Student: The target is a hemerythrin-like domain-containing protein from Azospirillum.

Target sequence: MASVTVSTTLYRDHHASVGQLVDRIESQLAAPSVASDPASLIATVRELFGIFAVHLSLEDSALYPRLLAHRDTRLRSTAARFQAEMGDLRGRFDLYRTRWPGPVAVAKDPAAFVRETRDVVAALKHRIGREDRELYDLIDRAGLASVA

Starting nanobody sequence: QVQLQESGGGLVQAGGSLRLSCAASERSSFIKGMGWFRQGPGKEREFAAAIYLKSGRTYYADSVKGRFTISRDNDKNTVYLQMNSLKPDDTAVYYCAASKLPLGEFVRLPQLYAYWGQGTQVTVSS

Tutor: Every structure we discuss, and every gain, loss or tie, is computed rather than measured.

Student: What does L101W do in the binder's CDR3 loop?

Tutor: It scores far below the starting design. Leu101 nestles against the target's His14, Ile51, Val54 and His55, whereas the tryptophan version has no reliable bound position. The double ring is probably too big for that site.

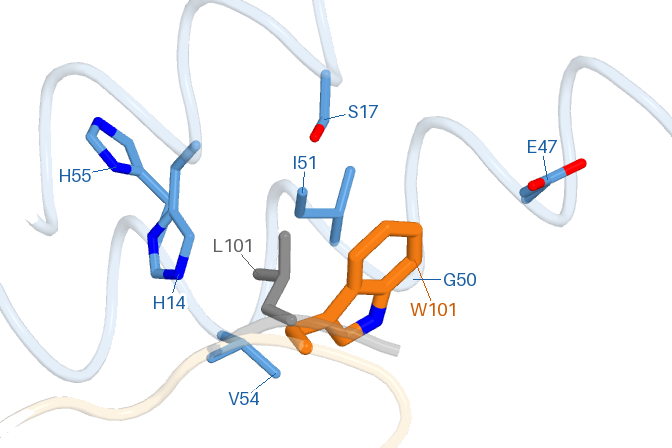
L101W is shown with the old side chain gray, the new one orange, and target residues including His14, Ile51, Val54 and His55 blue. The close-ups each come from a single predicted structure, whose polar contacts are dashed; a bond that most other predictions lack is treated as absent in the text.

Student: What about G104L, further along that loop?

Tutor: That candidate is predicted to bind more weakly. Gly104 only grazes target Leu10, and with leucine the binder's placement becomes uncertain. The loop may need glycine's small size or backbone freedom.

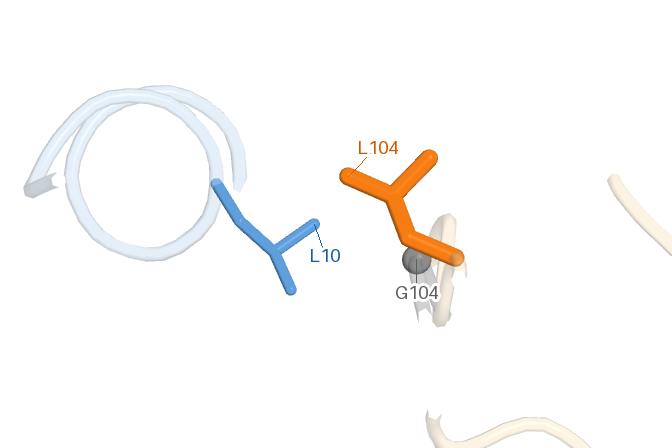
G104L appears beside target Leu10.

Student: And L103R?

Tutor: It falls far below the parent, still the starting design. Leu103 lightly touches the target's Leu10 and Val54, and arginine leaves no trustworthy pose. A long, charged side chain plausibly suits those nonpolar neighbors poorly.

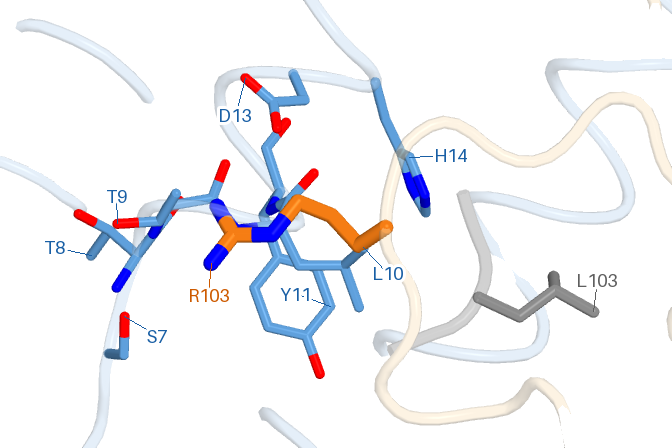
L103R is laid onto the parent's pose, near target residues including Leu10, Tyr11, Asp13 and His14.

Student: How does L103I compare?

Tutor: It scores about level with the parent, which stays. Isoleucine brushes target Leu10 but no longer Val54. The binder's Pro102 and Phe106 gain packing against target His14, and Phe106 against Tyr11 too, while binder Leu112 leaves target Leu58. These changes may cancel out.

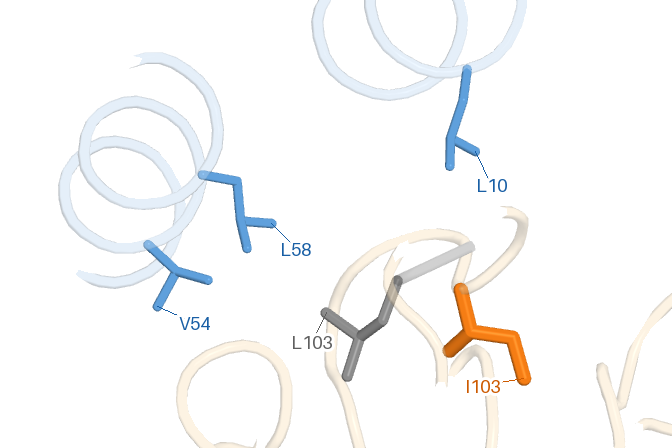
L103I is shown with the target's Leu10, Val54 and Leu58.

Student: What happens with A114S, near the end of CDR3?

Tutor: It is predicted to bind more tightly and becomes the parent. Alanine has no consistent contact, and serine just reaches target Val54. Binder Lys100 loses its salt bridge to target Glu47 but meets Gly50. The binder's Phe106 now rests against target Arg66, and its Gln111 hydrogen-bonds to target Ser61. The benefit may therefore come indirectly, from how the loop settles.

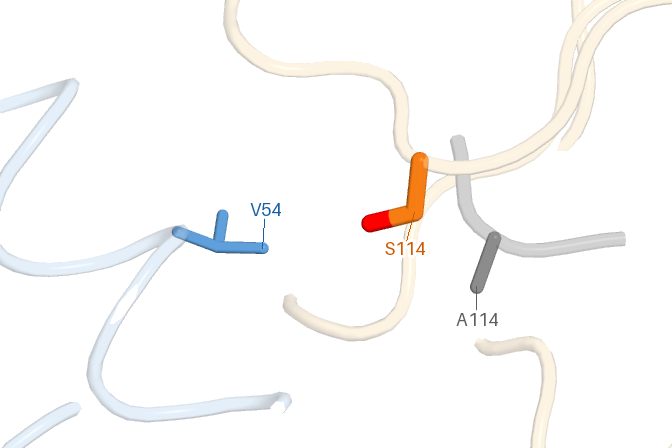
A114S appears next to target Val54.

Student: With Ser114 in place, what does Q111M do?

Tutor: The candidate scores far below the parent. Methionine cannot replace glutamine's hydrogen bond to target Ser61 and finds no lasting partner, while binder Lys100 slips off target Gly50. That polar link seems important in this parent's pose.

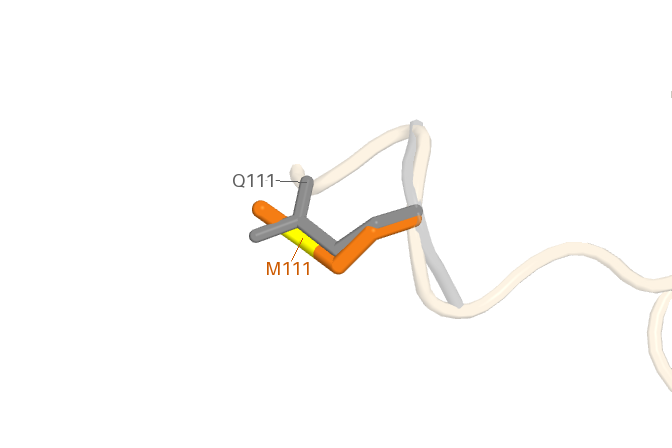
Q111M is shown with the parent laid onto the new pose and no target residue close enough to draw.

Student: And F30D, over in CDR1?

Tutor: Predicted binding weakens. Phe30 skims target Glu47, whereas aspartate forms a salt bridge with target Arg24 but sits near Glu47's like charge. Binder Lys100 returns to Glu47, and the contacts gained earlier with the target's Gly50, Ser61 and Arg66 disappear. Repulsion and those losses may outweigh the salt bridges.

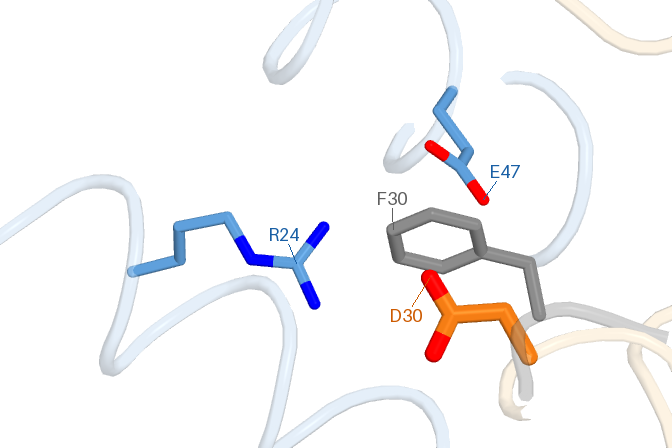
F30D is shown near target Arg24 and Glu47, with the parent laid onto the new pose.

Student: How does L101Y fare?

Tutor: It lands far below the parent. Leucine's fit against the target's His14, Ile51, Val54 and His55 gives way to an uncertain placement. As with tryptophan, an aromatic ring looks too bulky.

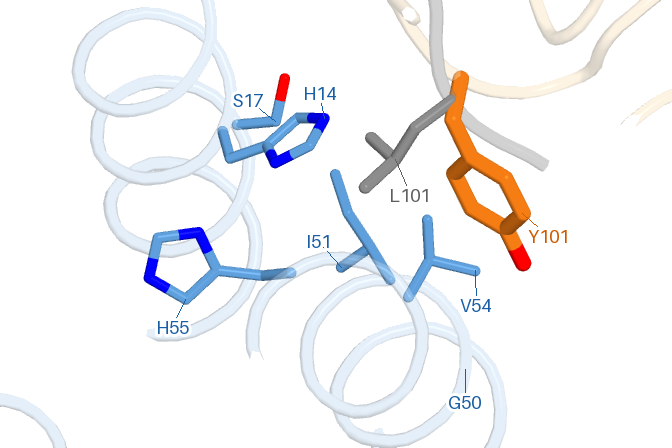
L101Y appears among target residues including His14, Ile51, Val54 and His55.

Student: What about K100L, next door?

Tutor: This substitution scores above the parent and is carried forward with A114S. Lysine lies against target Gly50, and leucine keeps that contact while adding Ile51. A branched hydrocarbon likely matches this nonpolar patch better, especially as the parent's lysine has no salt bridge to give up.

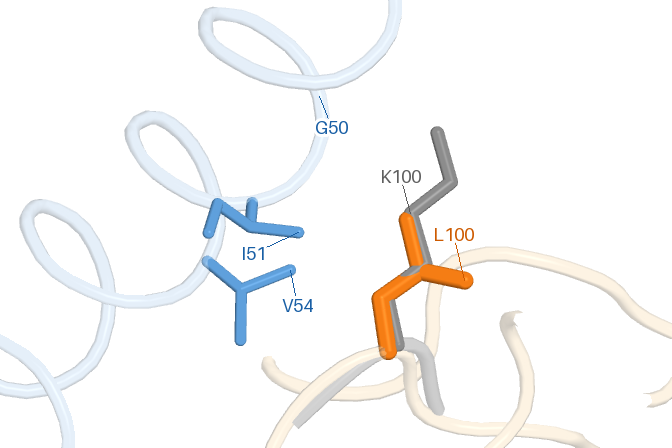
K100L is shown with the target's Gly50, Ile51 and Val54.

Student: What does F30L do to that parent?

Tutor: It is predicted to bind more weakly. Leucine makes fuller contact with target Glu47 than phenylalanine does, but binder Gln111 loses its hydrogen bond to target Ser61. Hydrocarbon against an acidic residue may be poor compensation.

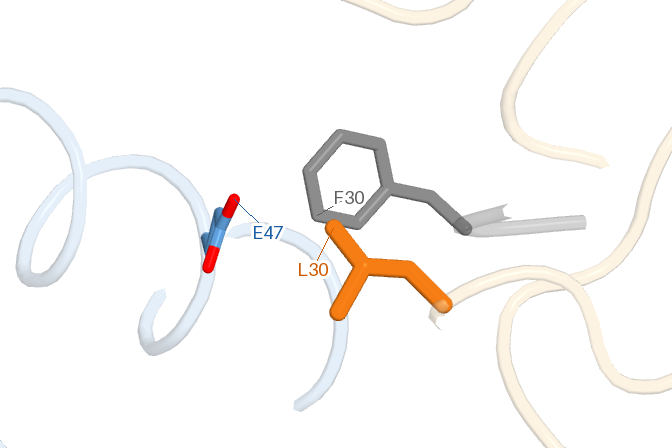
F30L appears beside target Glu47.

Student: And P102S, back in CDR3?

Tutor: It scores below the parent, although serine keeps proline's backbone hydrogen bond to target His14. Binder Phe30 gains the target's Gln20, Leu21 and Arg24, but the binder's Leu100, Gln111 and Leu112 lose target Gly50, Ser61 and Ser57, respectively. Proline's rigidity may help hold the loop in shape.

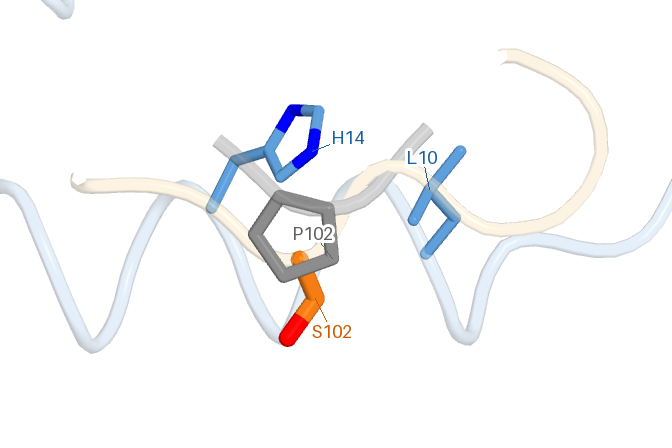
P102S is shown with target Leu10 and His14.

Student: What about P102N?

Tutor: Weaker binding is predicted here too. Asparagine retains the backbone bond to target His14, leans on Leu10 and hydrogen-bonds to Asp13. The pose shifts, with the same gains and losses elsewhere as for serine. Extra local contacts apparently cannot make up for proline's ring.

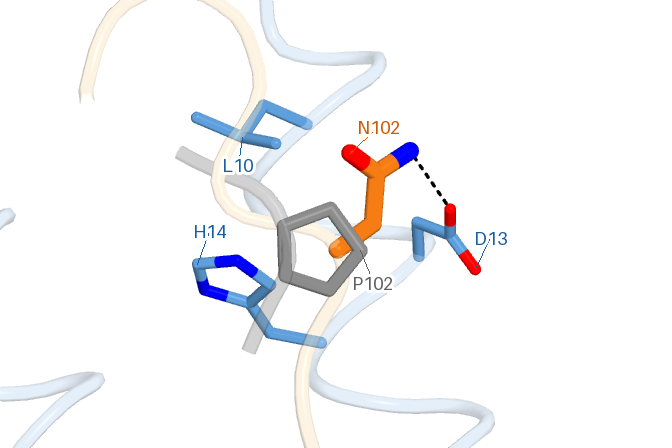
P102N appears with the target's Leu10, Asp13 and His14.

Student: How does L100W turn out?

Tutor: It scores far below the parent. Tryptophan keeps leucine's contact with target Ile51 but exchanges Gly50 for Glu47. The large ring may sit less snugly on the helix, though the contacts hardly explain so large a drop.

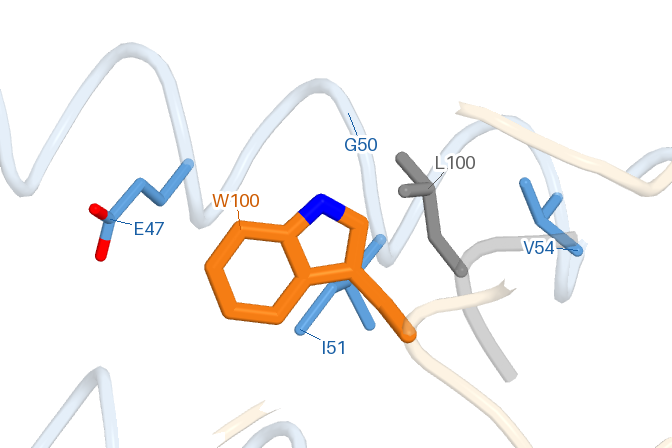
L100W is shown with target Glu47, Gly50, Ile51 and Val54.

Student: And L101F?

Tutor: Predicted binding is much weaker. Where leucine fits among the target's His14, Ile51, Val54 and His55, phenylalanine yields no dependable pose. Its ring has no polar group, so size and shape are the likely problem shared by all three aromatics.

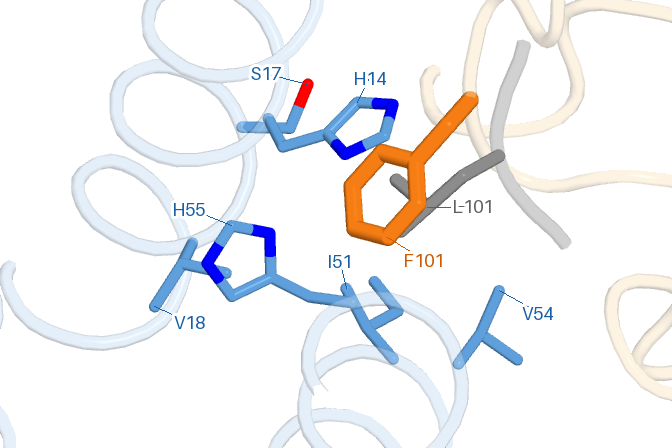
L101F appears among target residues including His14, Ile51, Val54 and His55.

Student: What does V107A do in CDR3?

Tutor: It scores above the parent and joins A114S and K100L. Neither valine nor alanine consistently touches the target, but the binder repositions. Its Phe30 settles onto target Gln20, Leu21 and Arg24, while its Leu100, Leu101 and Gln111 release target Gly50, His55 and Ser61, respectively. The effect looks indirect. Phe30's new contacts cannot be the whole explanation, since both Pro102 substitutions also produce them.

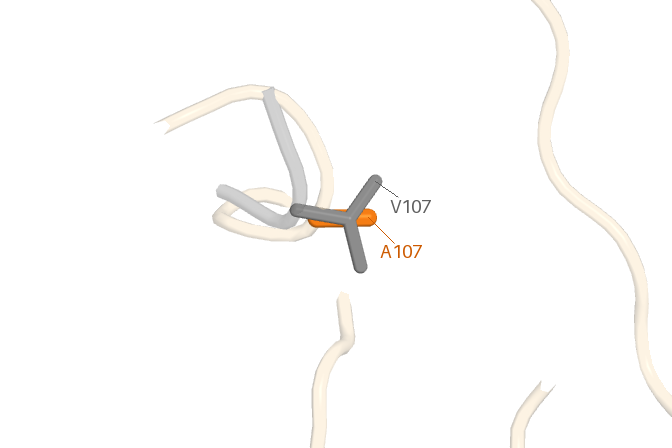
V107A is shown with the parent laid onto the new pose and no target residue near enough to draw.

Student: How does Q111M behave in this parent?

Tutor: Predicted binding is essentially unchanged, so glutamine stays. Gln111 now only grazes target Val54, and methionine rests more fully against it. With the hydrogen bond to target Ser61 already gone, this once costly substitution presumably has little to disrupt.

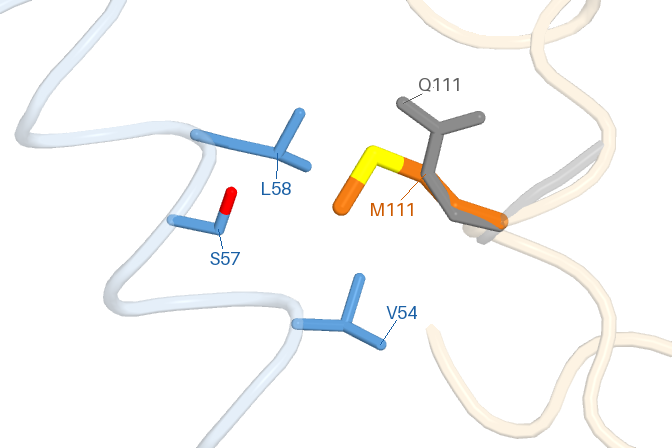
Q111M appears with the target's Val54, Ser57 and Leu58.

Student: And F30L, now that Ala107 is present?

Tutor: It roughly ties with the parent and is not kept. Leucine covers the target's Gln20, Leu21 and Arg24 just as phenylalanine does. Either hydrophobic side chain seems adequate on this patch, unlike in the earlier pose beside target Glu47.

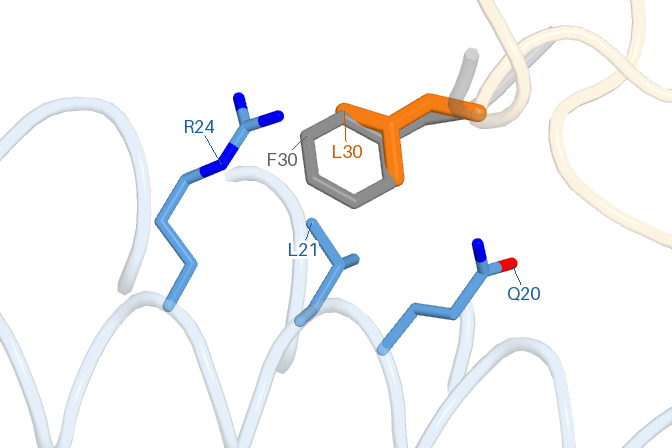
F30L is shown with target Gln20, Leu21 and Arg24.

Student: Which design comes out best overall?

Tutor: The one carrying K100L, V107A and A114S. It scores far above the start, and its interface is predicted with confidence.

Its sequence is: QVQLQESGGGLVQAGGSLRLSCAASERSSFIKGMGWFRQGPGKEREFAAAIYLKSGRTYYADSVKGRFTISRDNDKNTVYLQMNSLKPDDTAVYYCAASLLPLGEFARLPQLYSYWGQGTQVTVSS

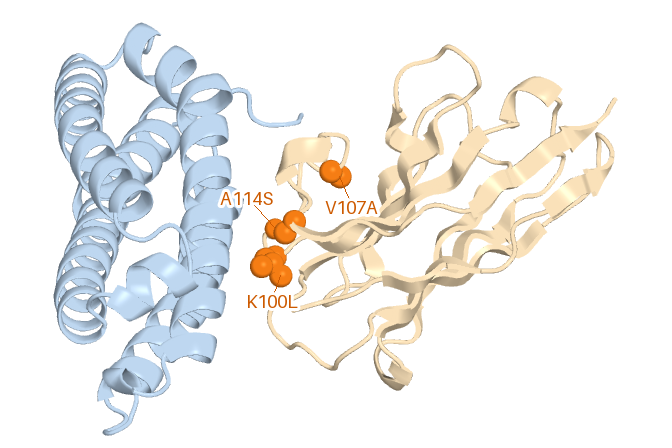
The whole final complex is shown with the target pale blue, the binder pale orange, and side chains that differ from the start as orange spheres.

Student: So what does this target want from a binder?

Tutor: The predictions favor a largely hydrophobic CDR3 lying against the target's helices. That means leucine at binder position 100, against target Glu47 and Ile51, and leucine at 101, against target His14, Ile51 and Val54. Proline is preferred at 102, where it meets target Asp13 and His14 and hydrogen-bonds to the latter through its backbone. In CDR1, phenylalanine or leucine at 30 covers target Gln20, Leu21 and Arg24 in the final pose.

Binder Phe106 spans the target's Leu10, Tyr11, Leu58 and Ala62, while binder Lys32 and Tyr115 hydrogen-bond to target Gln20 and Glu47, respectively, though no candidate tests alternatives at those positions. The binder's small Ala107 and Ser114 are favored too, probably for their influence on the pose.

The predictions argue against aromatics at binder position 101, tryptophan at 100, arginine at 103, leucine at 104, aspartate at 30, and serine or asparagine at 102. They also favor keeping Gln111 when the pose lets it hydrogen-bond to target Ser61, while in the final pose methionine does about as well.